# Refining a minibinder against a DUF4136 protein

The target was a DUF4136 domain-containing protein from Gemmatimonadota, possibly represented here by just one domain. The site lay across several β-strands and their neighboring helices and loops. All structures and binding outcomes below came from computer prediction, not from measurement.

Target sequence: MRLPPLLLACALTACASSGKTAAAVSERGTVTPGSGFAPATFVRTTADAPAMRSIDVRDGLSRQTAMRSLTDVLSQRYVVDVVDPRAGFAMTTWHASLMREGVPDPRYRTRFVARFVNDWRALQVRSEARFARGEEPDVGYDSAQLDSVANELRTKLGKKP

Starting binder, a helical protein of 76 residues: MSRLERAFEEFRRRPVFLYMMRWAAEFPGDEAHRRDIRRYVRDLYGLSDEEAQRLLERALEYYAENRAALEARYAR

A model of the two together, with the target as the first chain:
Amino acid sequence: MRLPPLLLACALTACASSGKTAAAVSERGTVTPGSGFAPATFVRTTADAPAMRSIDVRDGLSRQTAMRSLTDVLSQRYVVDVVDPRAGFAMTTWHASLMREGVPDPRYRTRFVARFVNDWRALQVRSEARFARGEEPDVGYDSAQLDSVANELRTKLGKKP
Amino acid sequence: MSRLERAFEEFRRRPVFLYMMRWAAEFPGDEAHRRDIRRYVRDLYGLSDEEAQRLLERALEYYAENRAALEARYAR
């Protein structure tokens, strides 16, 4: 039998299990905002949780070498936009840090801001993150990126135990 | 325009300005940070220590008065 009633029931079952979601998205022509959740590593800065890590800089490091080490680490993942060697400051461009199905999601953008402080005895590195849900983006930081970059900076220019 | 006001106008245009002011506002007890700012503007603009202190105070007042606009500009 080429078109049995049972085949029609199976098609309805498939539509009930998964086809409704796909068909609804297809028929509406847009994906709802809820399908684009921010990454789990995105932390909003509405709490007192710090978006910064502090690294004790090893003795005897020239300011030029310290700046080079900082910008080398940042440039592994980001485009370094601003370097102010006199301030000991570097800042990256905004980067689309979330991949969805192999494509960068432009709604999630992250950057790093870093500065040597306390007469270059410490390095403060801050992750900044934004997630656009509409006209007012959510603001925060990316916890996994901050930990990864801070650990690499500790390796490159931090004091040894 | 005074030397101090010229220095302030140049300082507030530097990319590091917002970061320095935001940090000072978020951590008001961090005197090391405030000293670093004073040294930075002193060295950059040829100011005395007293002038650098006044510039810092002017900059913090400006940030407090304009926080929402400044944060919106740099948050984009």

Each mutant was made from the best design so far, the current lead, and compared with it. Swaps always refer to the binder.

## 1. E10A+R39K

Against the starting design, E10A+R39K was predicted to win on binding. The original binder could not be placed reliably on the target, whereas this mutant could. Its contacts did not explain the gain: Ala10 in helix 1 had no stable partner, and Lys39 in helix 3 sat near the like charge of target Arg63. Both swaps were carried forward.

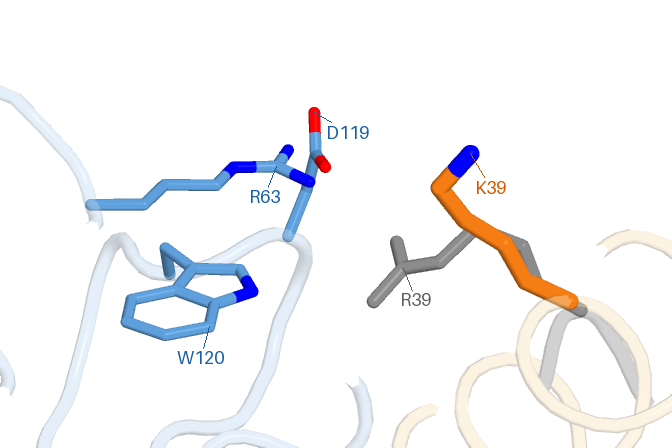
R39K near target Arg63, Asp119 and Trp120, with the old side chain gray, the new one orange and target residues blue. Here and below, any dashes link polar atoms that lie close in one sampled model; only those that persist from model to model count as bonds in the text.

## 2. F27D

With F27D introduced, predicted affinity rose sharply. Neither side chain at this loop position made a lasting contact, but the interface shifted. Binder Tyr19 left target Arg115 to pack on Met91 and hydrogen-bond to Arg111, binder Trp23 settled against Arg115, and binder Tyr74 lost target Glu128. An exposed aspartate may have suited this arginine-rich surface better than a phenyl ring. The swap was kept.

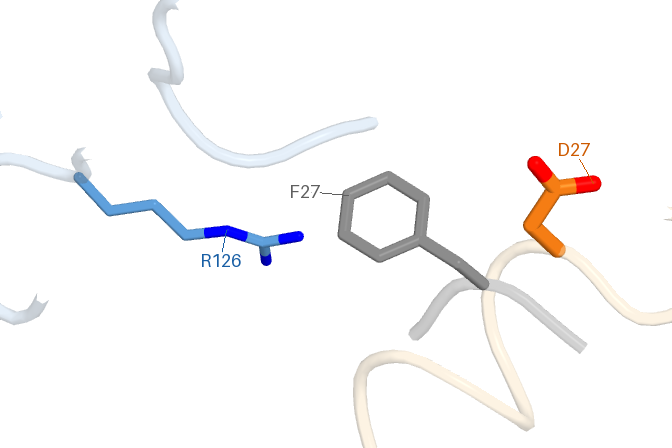
F27D with target Arg126.

## 3. Y40E+A75K

Modelled binding, given Y40E+A75K, dropped steeply, and no reliable pose remained. Tyr40 in helix 3 had hydrogen-bonded to target Asp84 and packed against Asp84, Arg86 and Ala87. Ala75 in helix 4 had made a backbone hydrogen bond to target Arg130. Either swap could have been responsible, and both were discarded.

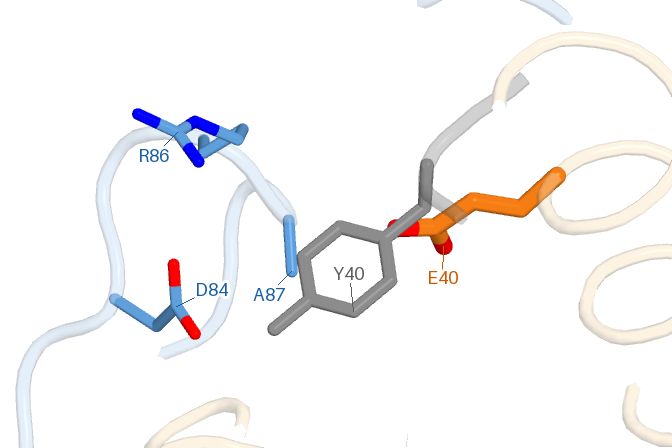
Y40E with target Asp84, Arg86 and Ala87.

## 4. E26T+K39R

Against the current lead, E26T+K39R was predicted to lose heavily. Glu26 in helix 2 had formed a salt bridge with target Arg126, whereas threonine only grazed target Asp48. Binder Arg39 merely brushed target Asp119, and binder Tyr19 lost target Met91 and Arg111. The missing salt bridge was a plausible cause, though not an isolated one. The lead was unchanged.

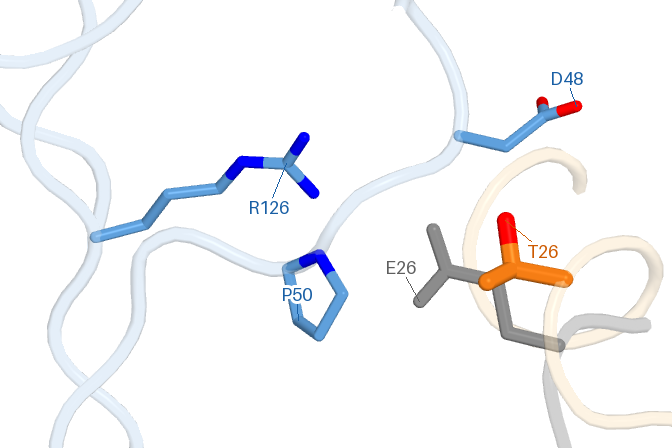
E26T with target Asp48, Pro50 and Arg126.

## 5. R14S

With R14S introduced, computed affinity fell sharply. Arg14, in the loop before helix 2, had formed a salt bridge with target Asp84, and serine found no partner. Binder Val16 and Trp23 also lost packing on target Ala87 and Val117, respectively, suggesting that the bridge helped seat the whole helix. Arg14 was retained.

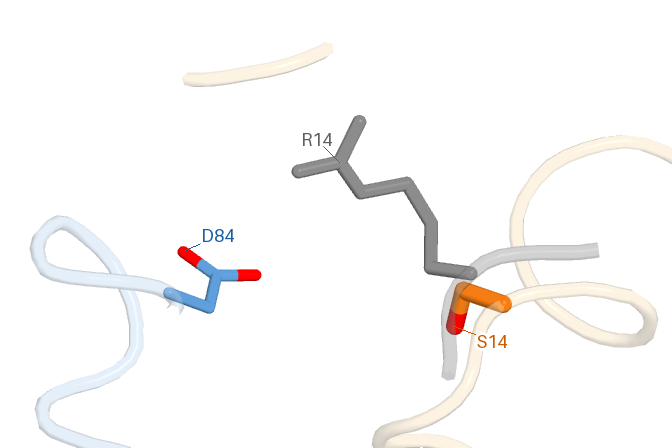
R14S with target Asp84.

## 6. D36R+L44Q+A75Q

Predicted binding, given D36R+L44Q+A75Q, dropped greatly, and the pose became uncertain. Asp36 in helix 3 had packed on target Val117 and hydrogen-bonded to the backbone of Asn118 and Asp119. A carboxylate accepts bonds from backbone amides, which arginine's side chain cannot do. However, binder Leu44, which had packed on target Arg86, and Ala75 changed too, so the cause was unresolved. None was kept.

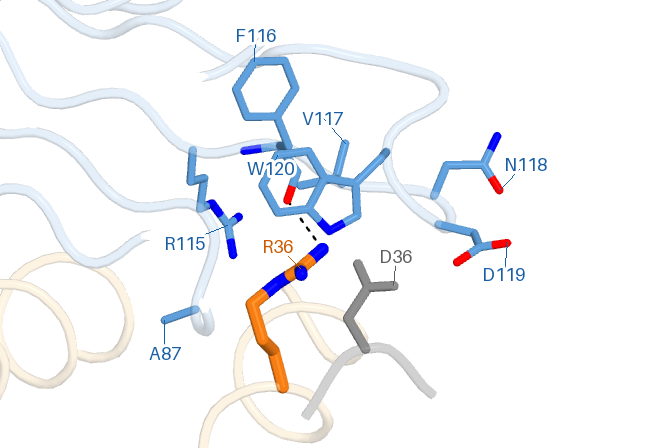
D36R with target Val117, Asn118 and Asp119.

## 7. K39R+L44S+Y74A

Against the current lead, K39R+L44S+Y74A was expected to win on binding. Binder position 39 went from grazing target Arg63 to forming a salt bridge with Asp119. Binder Ser44 hydrogen-bonded to target Arg86, where leucine had only packed, and binder Ala74 made a backbone hydrogen bond to target Arg111, which tyrosine had hardly reached. Any of these polar contacts might have helped, and the triple mutant became the lead.

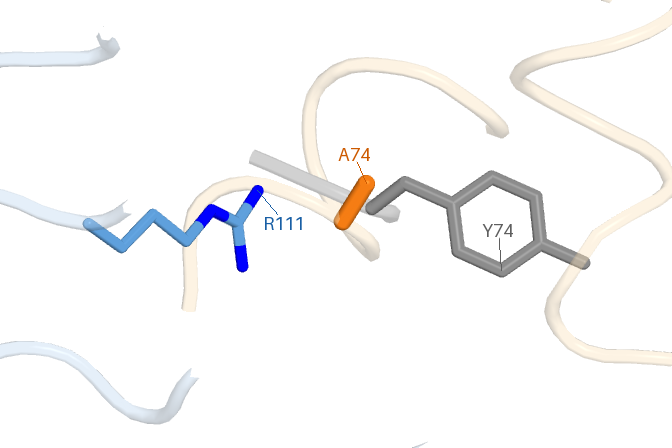
Y74A with target Arg111.

## 8. Y40Q+A75Q

With Y40Q+A75Q introduced, modelled affinity fell steeply. Binder Gln40 still touched target Ala87 but lost tyrosine's contacts with Asp84 and Arg86. Binder Trp23, Ala32 and His33 also lost packing around target Val117 and Asn118. Since binder Gln75 preserved the backbone bond to target Arg130, position 40 was the likelier cause. The pair was dropped.

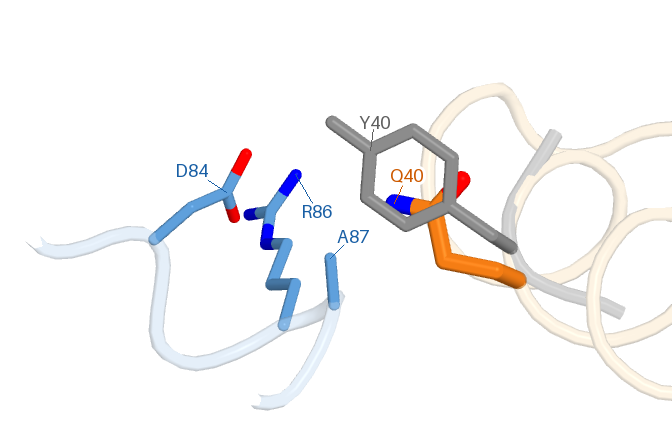
Y40Q with target Asp84, Arg86 and Ala87.

## 9. D36H+Y40K

Computed binding, given D36H+Y40K, dropped sharply, leaving no dependable pose. Histidine removed the charge facing the target's Asn118–Asp119 backbone, while lysine put a positive charge where a ring had lain against target Arg86. Both changes plausibly unsettled helix 3, and neither was kept.

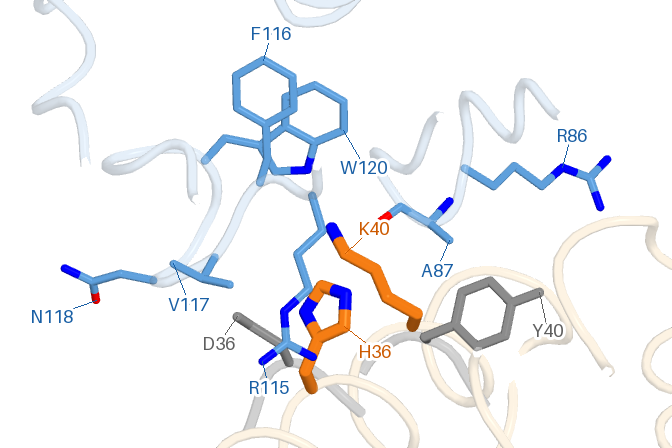
D36H+Y40K with target Arg86, Ala87, Val117 and Asn118.

## 10. M20E+A32Y+A75M

Against the current lead, M20E+A32Y+A75M was predicted to lose by a wide margin. Glu20 in helix 2 gained a salt bridge to target Arg115 but gave up methionine's packing on Ala87. Binder Tyr32 touched target Asn118, as alanine had, and binder Met75 added packing on target Trp94 and Val139. Meanwhile, binder Trp23 and Asp36 both lost target Val117. The new contacts apparently failed to offset this disruption, and the lead stood.

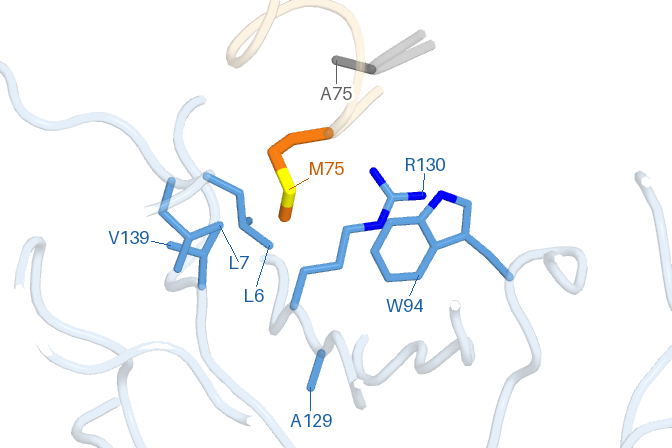
A75M with target Trp94, Arg130 and Val139.

## 11. D36S+S44L

With D36S+S44L introduced, expected affinity fell greatly, and the binder could no longer be placed reliably. Serine was probably a poor substitute for aspartate's reach and charge at the target's Asn118–Asp119 backbone, while leucine could not keep Ser44's hydrogen bond to target Arg86. Leucine had been compatible with earlier poses, which cast more suspicion on D36S. Both swaps were discarded.

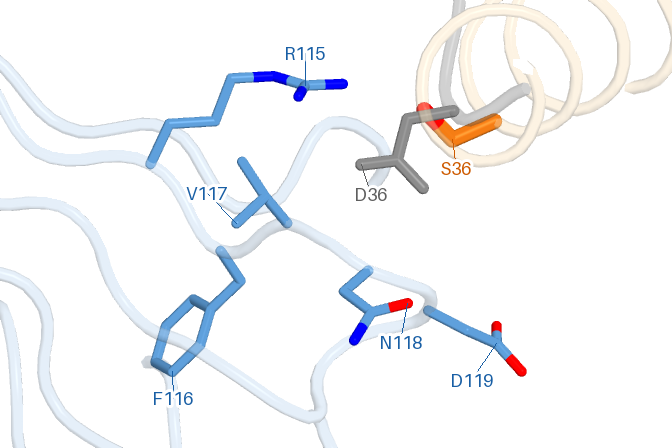
D36S with target Val117, Asn118 and Asp119.

## 12. Y40E

Predicted binding, given Y40E alone, dropped steeply. Glutamate touched target Arg86 but lost Ala87 and the hydrogen bond to Asp84, whose charge it shared. Binder Trp23, Ala32 and His33 lost packing as well. Because the neutral Gln40 mutant had also fared badly, repulsion was probably not the whole story, and tyrosine's broad ring and hydroxyl seemed to matter. Tyr40 stayed.

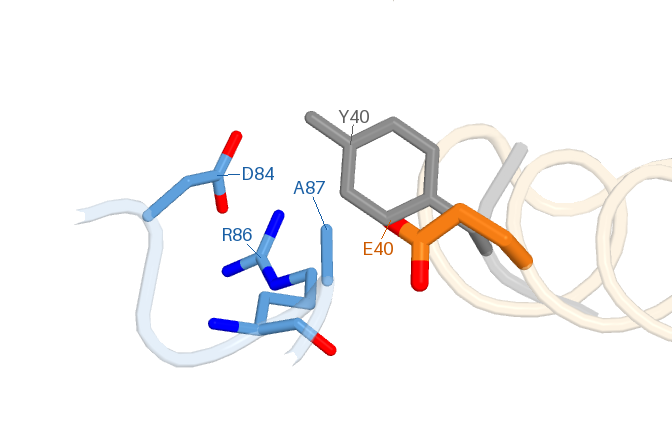
Y40E with target Asp84, Arg86 and Ala87.

## 13. V16Y+E26T

Against the current lead, V16Y+E26T was modelled to lose heavily, with no trustworthy pose. Val16 in helix 2 had packed on target Ala87 and Phe89, a patch that tyrosine may have overfilled. E26T again removed the charge paired with target Arg126, so crowding could not be singled out. Neither swap was kept.

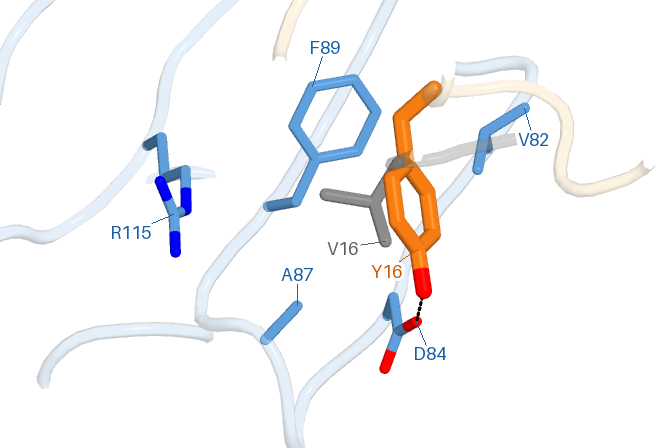
V16Y with target Val82, Ala87 and Phe89.

## 14. R14M+D36N+R39L+A75P

With R14M+D36N+R39L+A75P introduced, computed affinity fell sharply, and the pose was lost. Binder Met14 and Leu39 could not form the salt bridges to target Asp84 and Asp119. Binder Asn36 lacked aspartate's charge, and proline may have distorted the end of helix 4. No single cause could be assigned, and the mutant was set aside.

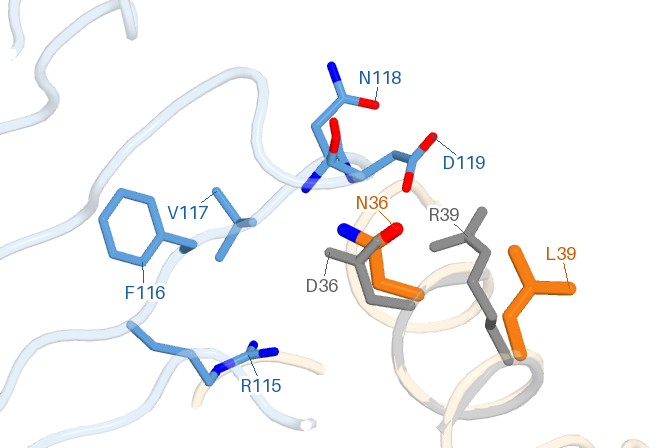
D36N+R39L laid onto the earlier design's pose, with target Val117, Asn118 and Asp119.

## 15. R14H+E26K

Modelled binding, given R14H+E26K, dropped greatly. Binder His14 packed against and hydrogen-bonded to target Asp84, but the salt bridge was gone. Binder Lys26 lost target Arg126 and only skimmed Asp48, while binder Val16 and Trp23 lost packing. Giving up two charge pairs probably loosened helix 2. The lead was unchanged.

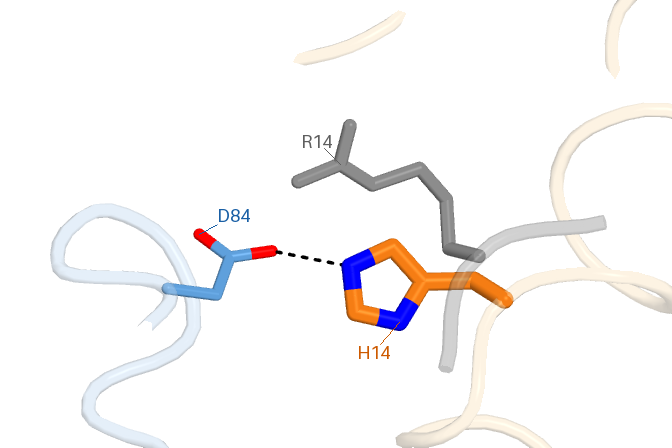
R14H with target Asp84.

## 16. S44L+A74Y

Against the current lead, S44L+A74Y was predicted to lose on binding. Binder Leu44 traded the hydrogen bond to target Arg86 for packing, while binder Tyr74 kept alanine's backbone bond to target Arg111. That pointed tentatively to position 44, where a small polar group may better suit the neighboring arginine. The pair was not adopted.

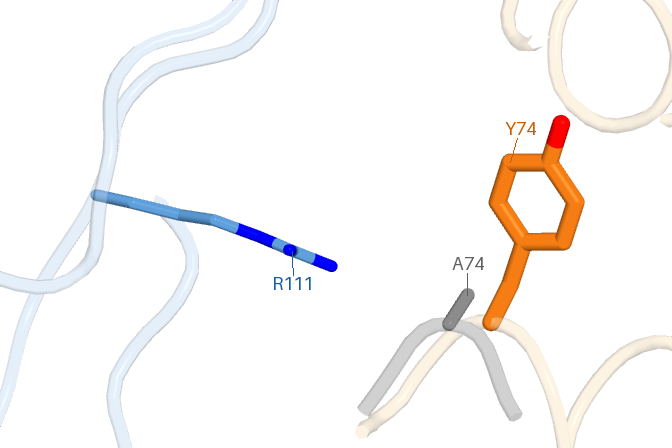
A74Y with target Arg111.

## 17. R22K+W23D+R39K+A74Y

With R22K+W23D+R39K+A74Y introduced, predicted affinity rose. Trp23 in helix 2 had packed on target Ala114, Arg115, Val117, Gln124 and Arg126. Aspartate instead formed salt bridges with both arginines, while binder Glu26 lost its bridge to Arg126. Binder Lys22 gave up arginine's bridge to target Glu128, which binder Tyr19 now packed against and hydrogen-bonded to.

Binder Lys39 lost target Asp119 and again lay near Arg63, and binder Tyr74 kept the backbone bond to target Arg111. The double salt bridge was an attractive explanation, but W23D was never tested alone. All four swaps were carried forward.

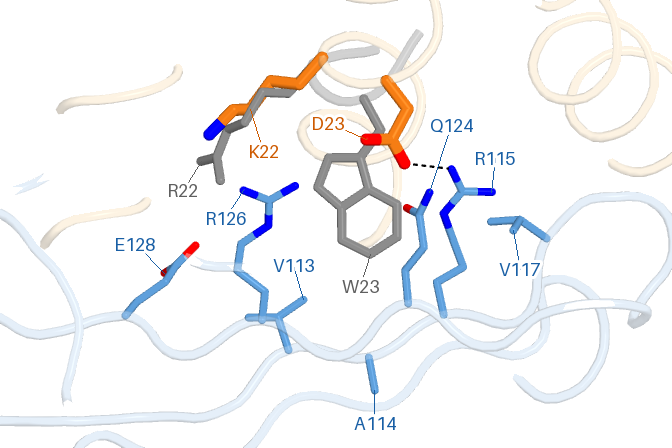
W23D+R22K with target Arg115, Val117, Arg126 and Glu128.

## 18. P15D+V16M+H33R+D43Q

Expected binding, given P15D+V16M+H33R+D43Q, dropped steeply. Binder Asp15 still touched target Val82, and binder Met16 added target Asp84 to valine's contacts. Binder positions 33 and 43 had been marginal and became more so, while binder Ala32 and Tyr40 lost packing on target Asn118 and Asp84, respectively. The contacts gave no clear explanation, although aspartate may have sat poorly against the nonpolar Val82. None was kept.

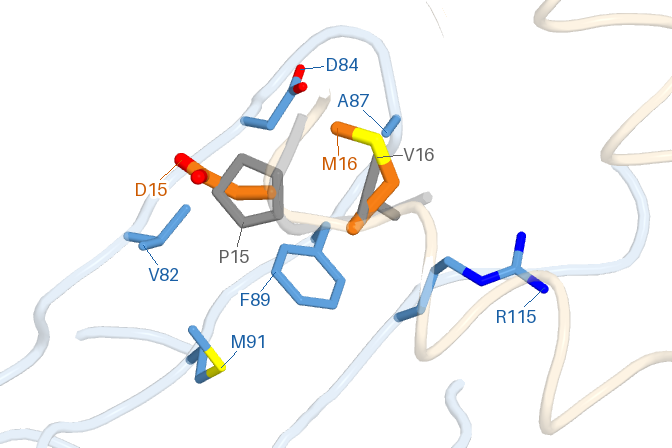
V16M+P15D with target Val82, Asp84, Ala87 and Phe89.

## 19. R14Y+Y40K+D43E

Against the current lead, R14Y+Y40K+D43E was predicted to lose heavily, and no reliable pose emerged. Binder Asp43 had only brushed target Arg86, but Arg14 and Tyr40 had both engaged target Asp84. Replacing those two together probably undid that anchor. The lead stood.

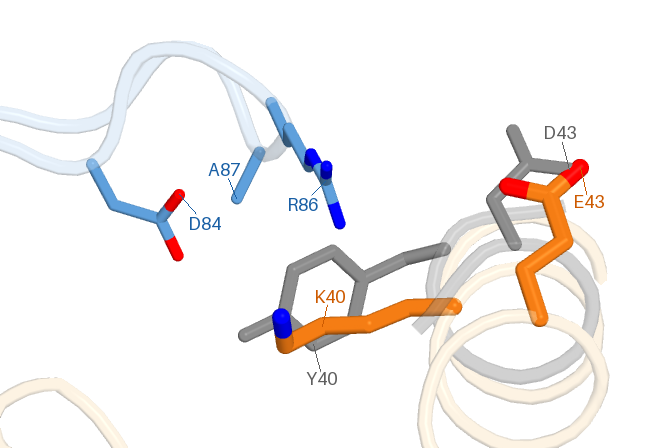
Y40K+D43E with target Asp84, Arg86 and Ala87.

## The final design

Mutant 17 was the best overall, with a confidently modelled interface and far better predicted binding than the start. Its net changes were E10A+R22K+W23D+F27D+R39K+L44S.

Final binder: MSRLERAFEAFRRRPVFLYMMKDAAEDPGDEAHRRDIRKYVRDSYGLSDEEAQRLLERALEYYAENRAALEARYAR

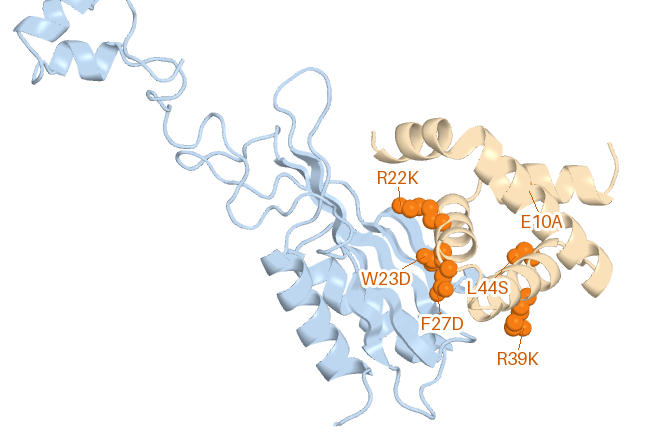
The final complex, with the target pale blue, the binder pale orange and side chains that differ from the start as orange spheres.

## What the target wanted

The predictions favored a binder that held target Asp84 twice, through a salt bridge from Arg14 and a hydrogen bond from Tyr40, whose ring also covered target Arg86 and Ala87. Single swaps supported both positions. Binder Asp36 appeared to anchor the target's Asn118–Asp119 backbone, since every mutant replacing it lost its pose, although each carried other swaps.

Compact, nonpolar Pro15 and Val16 on the binder suited target Val82, Ala87 and Phe89. Binder Met20 packed on target Arg115, while binder Tyr19 covered target Phe89 and Val113 and hydrogen-bonded to Arg111 and Glu128. The predictions also favored an acidic partner for target Arg126, first binder Glu26 and then Asp23, which reached Arg115 too. Aspartate beat phenylalanine at binder position 27 despite making no lasting contact, and serine was tentatively preferred at 44. Leads accommodated arginine or lysine at 39 and tyrosine or alanine at 74.

The predictions argued against replacing binder Arg14, Asp36 or Tyr40, leaving target Arg126 without an acidic partner, and, less certainly, enlarging binder Val16. Added contacts were no guarantee of better predicted binding when established ones were lost.